# Designing a nanobody against a DUF3805 protein

The target is a DUF3805 domain-containing protein from Gammaproteobacteria.

Target sequence: MNQFYGKNWKIDLLPDWTGEHEEECSLVFHSEGIGALQISSYSKDGAVTDEDLKGLAQEHLEAGAKLIDVEAGDFKGFTLAFGVKGEFWQLWYVANGPRALFMTYNCDESDRADLPPTF

Starting nanobody, numbered sequentially: DVQLVESGGGLVQAGGSLRLSCAASGFTFSKYNIYWGRQAPGKGREWVSFITARRGSAAYASSVKGRFTISRDNAKNTLYLQMNNLKPEDTALYYCAKPNVENFTPYMSWGQGTQVTVSS

In silico complex, binder last:
Amino acid sequence: MNQFYGKNWKIDLLPDWTGEHEEECSLVFHSEGIGALQISSYSKDGAVTDEDLKGLAQEHLEAGAKLIDVEAGDFKGFTLAFGVKGEFWQLWYVANGPRALFMTYNCDESDRADLPPTF
Amino acid sequence: DVQLVESGGGLVQAGGSLRLSCAASGFTFSKYNIYWGRQAPGKGREWVSFITARRGSAAYASSVKGRFTISRDNAKNTLYLQMNNLKPEDTALYYCAKPNVENFTPYMSWGQGTQVTVSS
Repeated sequence: MNQFYGKNWKIDLLPDWTGEHEEECSLVFHSEGIGALQISSYSKDGAVTDEDLKGLAQEHLEAGAKLIDVEAGDFKGFTLAFGVKGEFWQLWYVANGPRALFMTYNCDESDRADLPPTF
Repeated sequence: DVQLVESGGGLVQAGGSLRLSCAASGFTFSKYNIYWGRQAPGKGREWVSFITARRGSAAYASSVKGRFTISRDNAKNTLYLQMNNLKPEDTALYYCAKPNVENFTPYMSWGQGTQVTVSS
């Protein structure tokens, strides 16, 4: 597993992924350069609730997005996906205690068979 | 409005070099990670390289690593891609892109692209 770190968080990626670490955001390429992953972190006073996470995805919920429960290391939440203008996007909204991660992956729609990152 | 304008493409012999530029406007260039991507005829788009905002760290797709170098000049709001030892399979439309996030919804702003054609 390749590990990515923020100031107060850690995420494991599958070994065939590479990337560069940043304090606020990490960007990765698949070994063949297929997609890009960006990770942002946020915190609040008190624990991040499921309602808080769904609030972040409000536009997608209003558009009828299907949320799928996921775990990413110690973080739990949901993922959703959509296509737009020939691009494939996968989004993760996950939390652990007072910390939330917002993760995005994008690639060309023709490459979606090369699965997005798994945590 | 975000604008990204690529230049420096052209016809080049295999083994040759080109330097691409991406002139950026409409946003604070120094605050954003910026990407180079390409699209070969009949294929989907692929990411080629990116450079980070804070440290200027770079990463490359395996197909170009060791041959291409990304750089940025924040004073000129310009991104560069130095391409050396070019191969026919590097023939593509090359474009720069920046990520955006609005209300936790991502999208990419793309340039129009500059054509690179590598002849055998």

All structures and binding effects here are computed, not measured.

## 1. N103Q+T105N

Problem: In the binder's CDR3 loop, N103 and T105 hydrogen-bond to target helix residues E59 and H60, respectively. Is N103Q+T105N likely to harm binding?

Solution: Yes, the predicted harm is large. No reliable binding pose emerges. Both swaps stay polar, so side-chain length and shape may matter, though neither can be blamed individually.

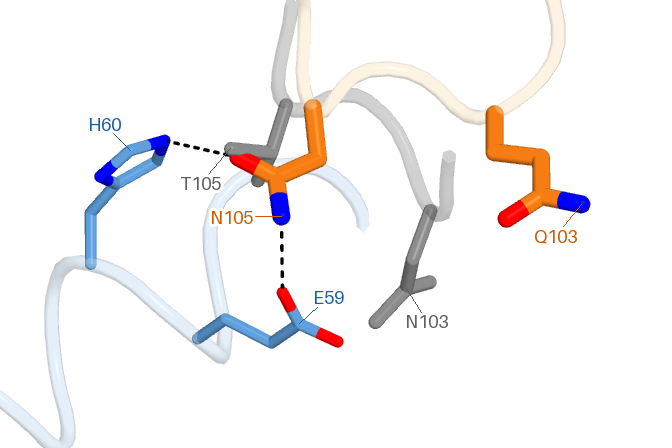
N103Q+T105N beside target E59 and H60, with old side chains gray, new ones orange and target residues blue. These views use one predicted model apiece and draw its polar contacts as dashes; only those that persist from model to model count as bonds in the text.

## 2. F50V+F104L

Problem: Binder F50 rests against target E20, L27 and F29, while binder F104 nestles among target Y42, L56 and F102. Is F50V+F104L predicted to bind more strongly?

Solution: No, it is predicted to bind far more weakly, with no dependable pose. Smaller side chains may underfill either hydrophobic patch.

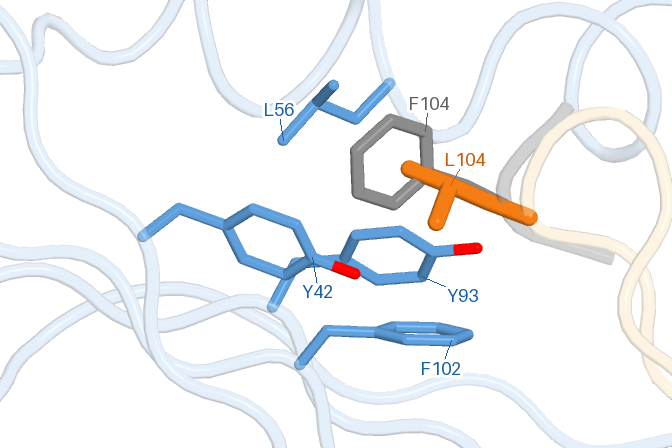
F104L among target Y42, L56, Y93 and F102.

## 3. R54D+S57D+M108D

Problem: Binder R54 forms a salt bridge with target E23, S57 grazes target E20 and E22, and M108 lies against target W89. Classify binding after R54D+S57D+M108D as increased, decreased or unchanged.

Solution: Greatly decreased, by prediction, and the pose is uncertain. This acidic target may repel the added carboxylates, and aspartate is a poor substitute for methionine against tryptophan.

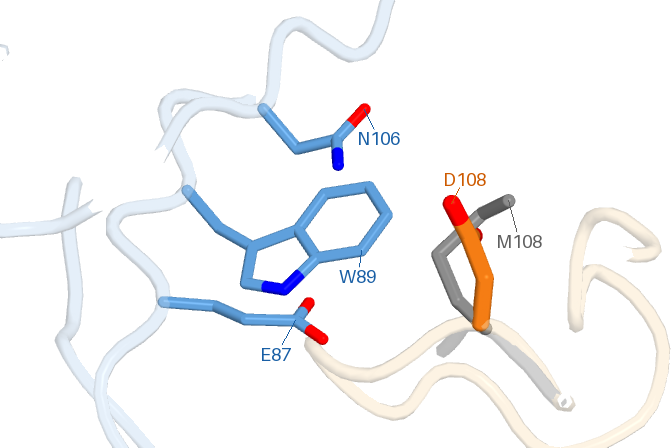
M108D, overlaid on the earlier pose, near target E87, W89 and N106.

## 4. N33R

Problem: N33, in the binder's CDR1, touches target L27. What does N33R do to affinity?

Solution: It raises predicted affinity, and this mutant becomes the current lead. Arginine keeps the L27 contact and hydrogen-bonds to target Q38, probably thanks to its longer reach. The pose shifts: binder K31 gains a salt bridge to target E23 and Y35 a hydrogen bond to target N106, while R45 loses its links to target D108.

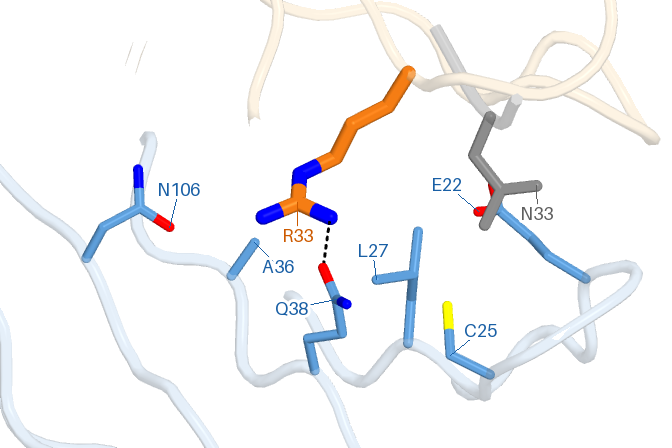
N33R with target L27, Q38, N106 and their neighbors.

## 5. R33H+A59S+P106T

Problem: Binder R33 bonds to target Q38, A59 touches target S31, and P106 fits against target F82, W89, L91 and T104. Is R33H+A59S+P106T a help, a hindrance or neither?

Solution: A major predicted hindrance. Serine gains hydrogen bonds to the target backbone, but histidine touches Q38 without bonding, and threonine loses F82 and L91. The losses plausibly outweigh the gain.

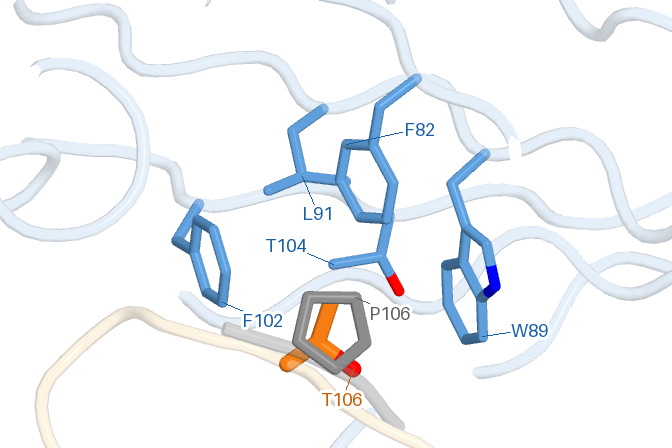
P106T against target F82, W89, L91, F102 and T104.

## 6. R54H+S57Y

Problem: In the binder's CDR2, R54 skims target H21, E22 and E23, while S57 hydrogen-bonds to target E20 and touches target F29. Is R54H+S57Y likely to reinforce the interaction?

Solution: No, it is expected to undermine it. Histidine contacts target E20, bonding through its own backbone, and tyrosine leans on target T18 and F29. Losing a positive charge and serine's bond near these glutamates may explain the decline.

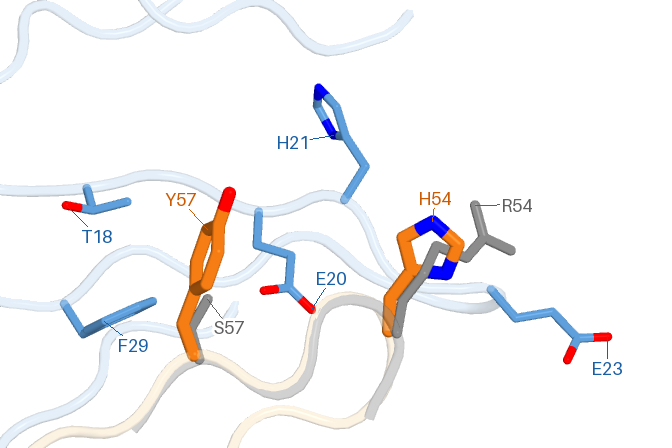
R54H+S57Y near target T18, E20, H21, E23 and F29.

## 7. R55L+F104I

Problem: Binder R55 touches target E20. Binder F104 sits among target Y42, L56 and F102, its backbone bonded to target Y93. Is R55L+F104I likely to harm binding?

Solution: Yes, severe harm is predicted, with no trustworthy pose. Like mutant 2, this suggests that the site prefers phenylalanine's flat ring, but a second swap clouds both cases.

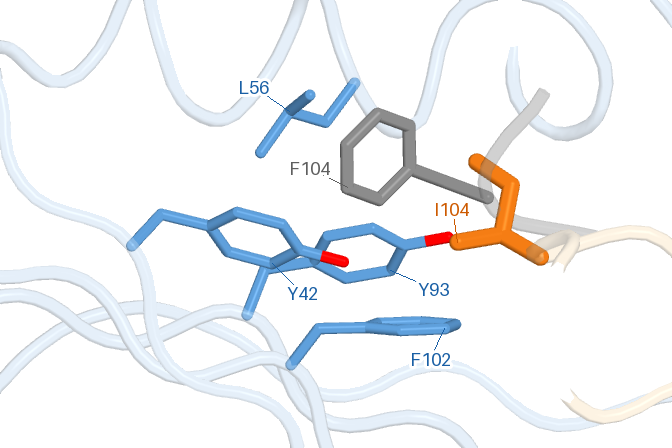
F104I among target Y42, L56, Y93 and F102.

## 8. F50M

Problem: Binder F50, in CDR2, now covers target F29, I34 and A36. Is F50M predicted to bind more strongly?

Solution: No, modelled binding is weaker. Methionine retains only target F29, and binder K31 moves its salt bridge from target E23 to E24. The reduced packing seems to go uncompensated in this background.

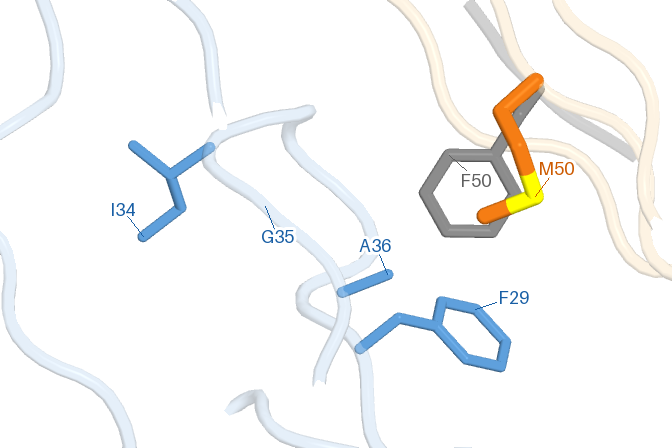
F50M beside target F29, I34, G35 and A36.

## 9. Y32N

Problem: Binder Y32, in CDR1, has no lasting target contact. Classify binding after Y32N as increased, decreased or unchanged.

Solution: Roughly unchanged in the prediction, so the current lead stays. Asparagine makes no lasting contact either. The backbone bond between binder Y60 and target G33 disappears, apparently at little cost.

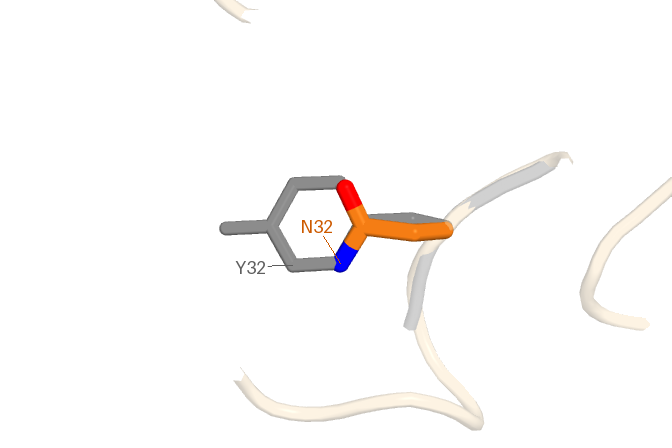
Y32N, with no target residue close enough to draw.

## 10. A59L

Problem: Binder A59, in CDR2, touches target loop residue S31. What does A59L do to affinity?

Solution: It reduces computed affinity. Leucine meets target F29 instead, while binder F50 loses target I34 and Y35 loses its bond to target N106. The extra bulk may nudge neighboring contacts apart.

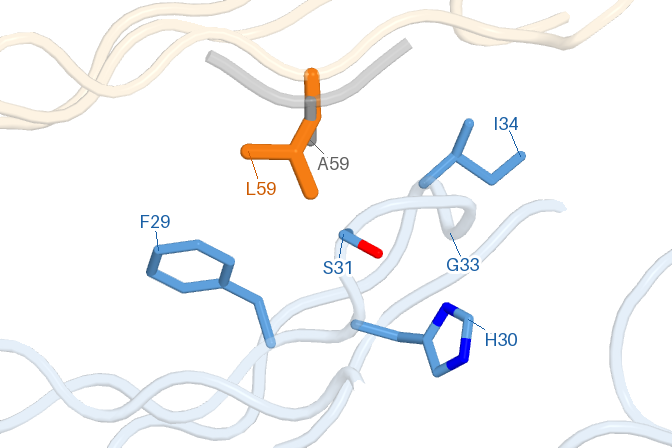
A59L near target F29, H30, S31, G33 and I34.

## 11. R33V+Y35T+F104Y

Problem: Binder R33 and Y35 hydrogen-bond to target Q38 and N106, respectively, and F104 meets target Y42, L56 and F102. What is your verdict on R33V+Y35T+F104Y: help, hindrance or neither?

Solution: A large predicted hindrance, leaving no credible pose. Valine and threonine probably cannot replace those bonds, and tyrosine's hydroxyl may fit poorly in a hydrophobic site.

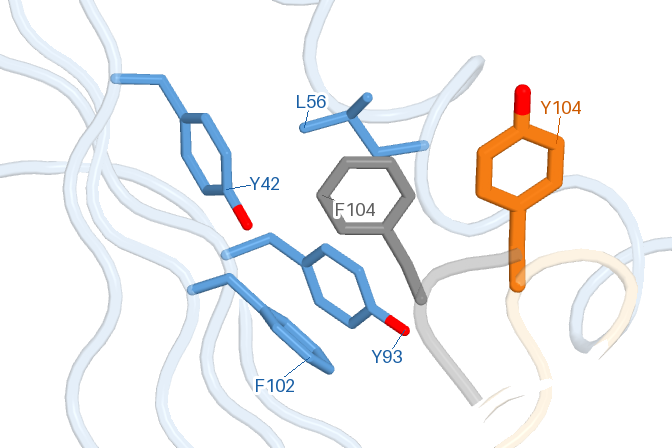
F104Y, overlaid on the earlier pose, among target Y42, L56, Y93 and F102.

## 12. I34M+S57T

Problem: Binder I34, in CDR1, makes no persistent target contact, while S57 bonds to target E20 and touches target F29. Is I34M+S57T likely to reinforce the interaction?

Solution: Yes, reinforcement is predicted, and both swaps join the current lead. Threonine keeps serine's contacts, methionine makes no persistent ones, and binder E46 approaches the like-charged target D108. These contacts do not explain the gain.

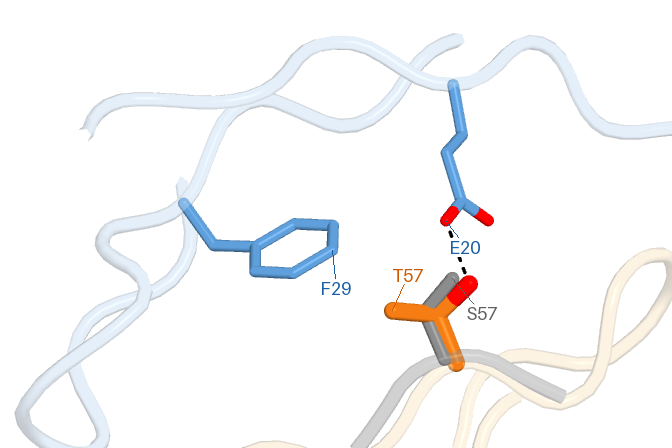
S57T beside target E20 and F29.

## 13. R33S+F50I

Problem: Binder R33 now touches target L27 and bonds to Q38 and N106, while binder F50 covers target F29, I34 and A36. Is R33S+F50I likely to harm binding?

Solution: Yes, predicted binding falls sharply, and the pose is unresolved. Serine presumably lacks arginine's reach, and branched isoleucine may fit poorly against target F29.

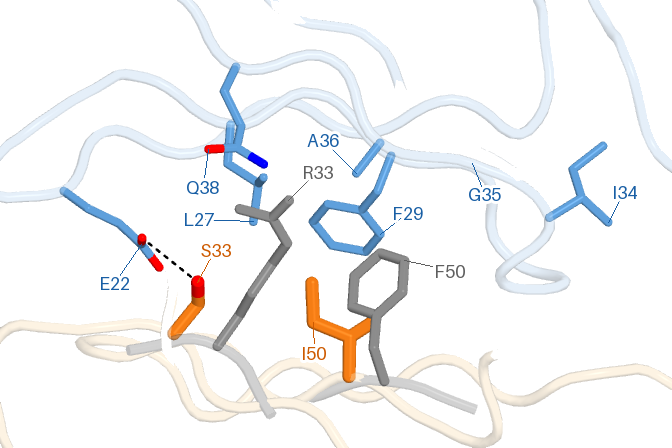
R33S+F50I with target L27, F29, I34, A36, Q38 and their neighbors.

## 14. F29D

Problem: The binder's own F29, in CDR1, has no stable target contact. Is F29D predicted to bind more strongly?

Solution: No, computed binding is far weaker. Aspartate finds no stable partner either. Binder R54 gains a salt bridge to target E23, but K31 loses its packing there and Y35 its bond to target N106. The effect is probably indirect, perhaps through CDR1's shape in this sequence.

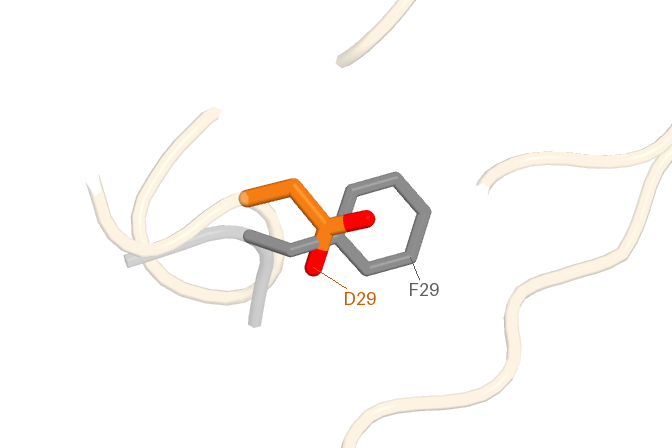
Binder F29D, with no target residue close enough to draw.

## 15. F29D+F50M+V101I

Problem: Binder F29 lacks a stable target contact, F50 covers target F29, I34 and A36, and V101 in CDR3 touches target F102. Classify binding after F29D+F50M+V101I as increased, decreased or unchanged.

Solution: Greatly decreased, by prediction. Methionine keeps only target F29, and isoleucine meets target Q38 instead of F102. Lost hydrophobic packing may contribute, though F29D alone already fares badly.

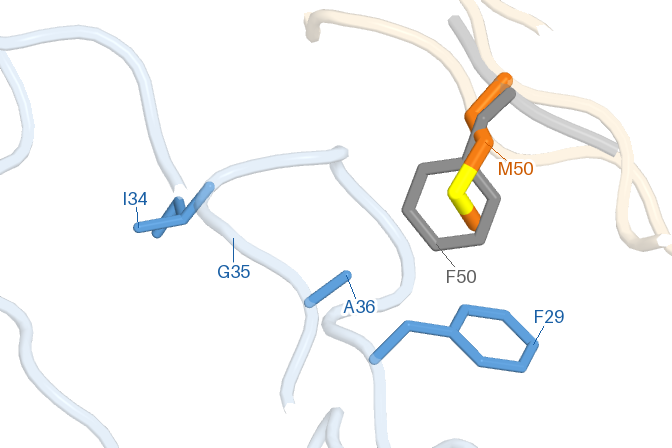
F50M near target F29, I34, G35 and A36.

## 16. F29D+Y32D+F50M

Problem: Binder F29 and Y32 have no stable target partners, while F50 covers target F29, I34 and A36. What does F29D+Y32D+F50M do to affinity?

Solution: It raises predicted affinity, and all three swaps enter the current lead. Neither aspartate steadily engages the target, and methionine keeps only target F29. Elsewhere, binder R33 gains contact with target A36, W47 bonds to target D108, and the R54 backbone bonds to target E22. Binder Y35 lets go of target N106, and W47 of target I34.

F29D and F50M each lower predicted binding alone, so the swaps appear to depend on one another. The combination may reshape CDR1 and reseat the binder, but Y32D is never tested separately.

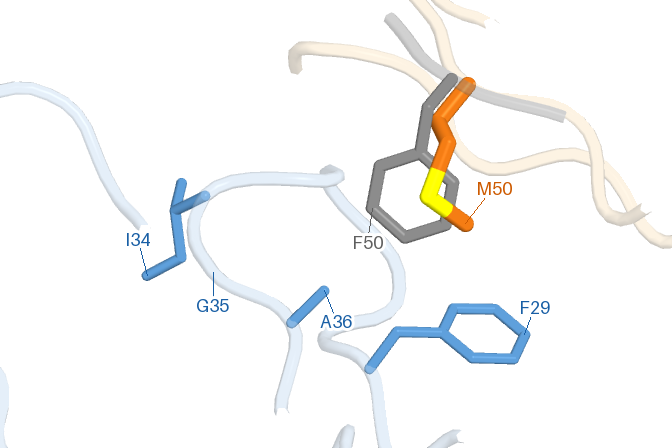
F50M alongside target F29, I34, G35 and A36.

## The resulting design

Mutant 16 is the best overall. It carries F29D+Y32D+N33R+I34M+F50M+S57T and is predicted to bind far better than the start, with a confidently modelled interface.

Final sequence: DVQLVESGGGLVQAGGSLRLSCAASGFTDSKDRMYWGRQAPGKGREWVSMITARRGTAAYASSVKGRFTISRDNAKNTLYLQMNNLKPEDTALYYCAKPNVENFTPYMSWGQGTQVTVSS

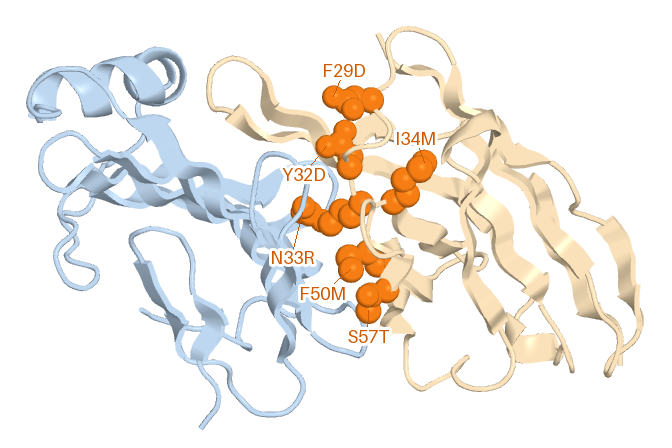
The final complex, with the target pale blue, the binder pale orange and changed side chains as orange spheres.

## What this target wants

The predictions favor keeping CDR3's hydrophobic contacts: F104 among target Y42, L56 and F102, V101 against target F102, and P106 and M108 against target W89. Beside them, polar N103 and T105 bond to target E59 and H60. Every mutant altering these binder positions fares far worse, although each carries several swaps.

At binder position 33, they favor a long hydrogen-bond donor that reaches target Q38 and N106. N33R is the only gain traced to a single swap. The target's acidic stretch from E20 to E24 is met by the binder's positive K31, small hydroxyl-bearing T52 and T57, and CDR2 backbone. Binder position 50 supplies a hydrophobic partner for target F29: phenylalanine, or methionine when accompanied by F29D+Y32D.

The predictions discourage bulk at binder position 59 and, less certainly, shorter side chains at 33, replacements for F104, and aspartates facing the target's glutamates. They also favor keeping F29D+Y32D+F50M together, since a swap's effect alone can be a poor guide to its effect in combination.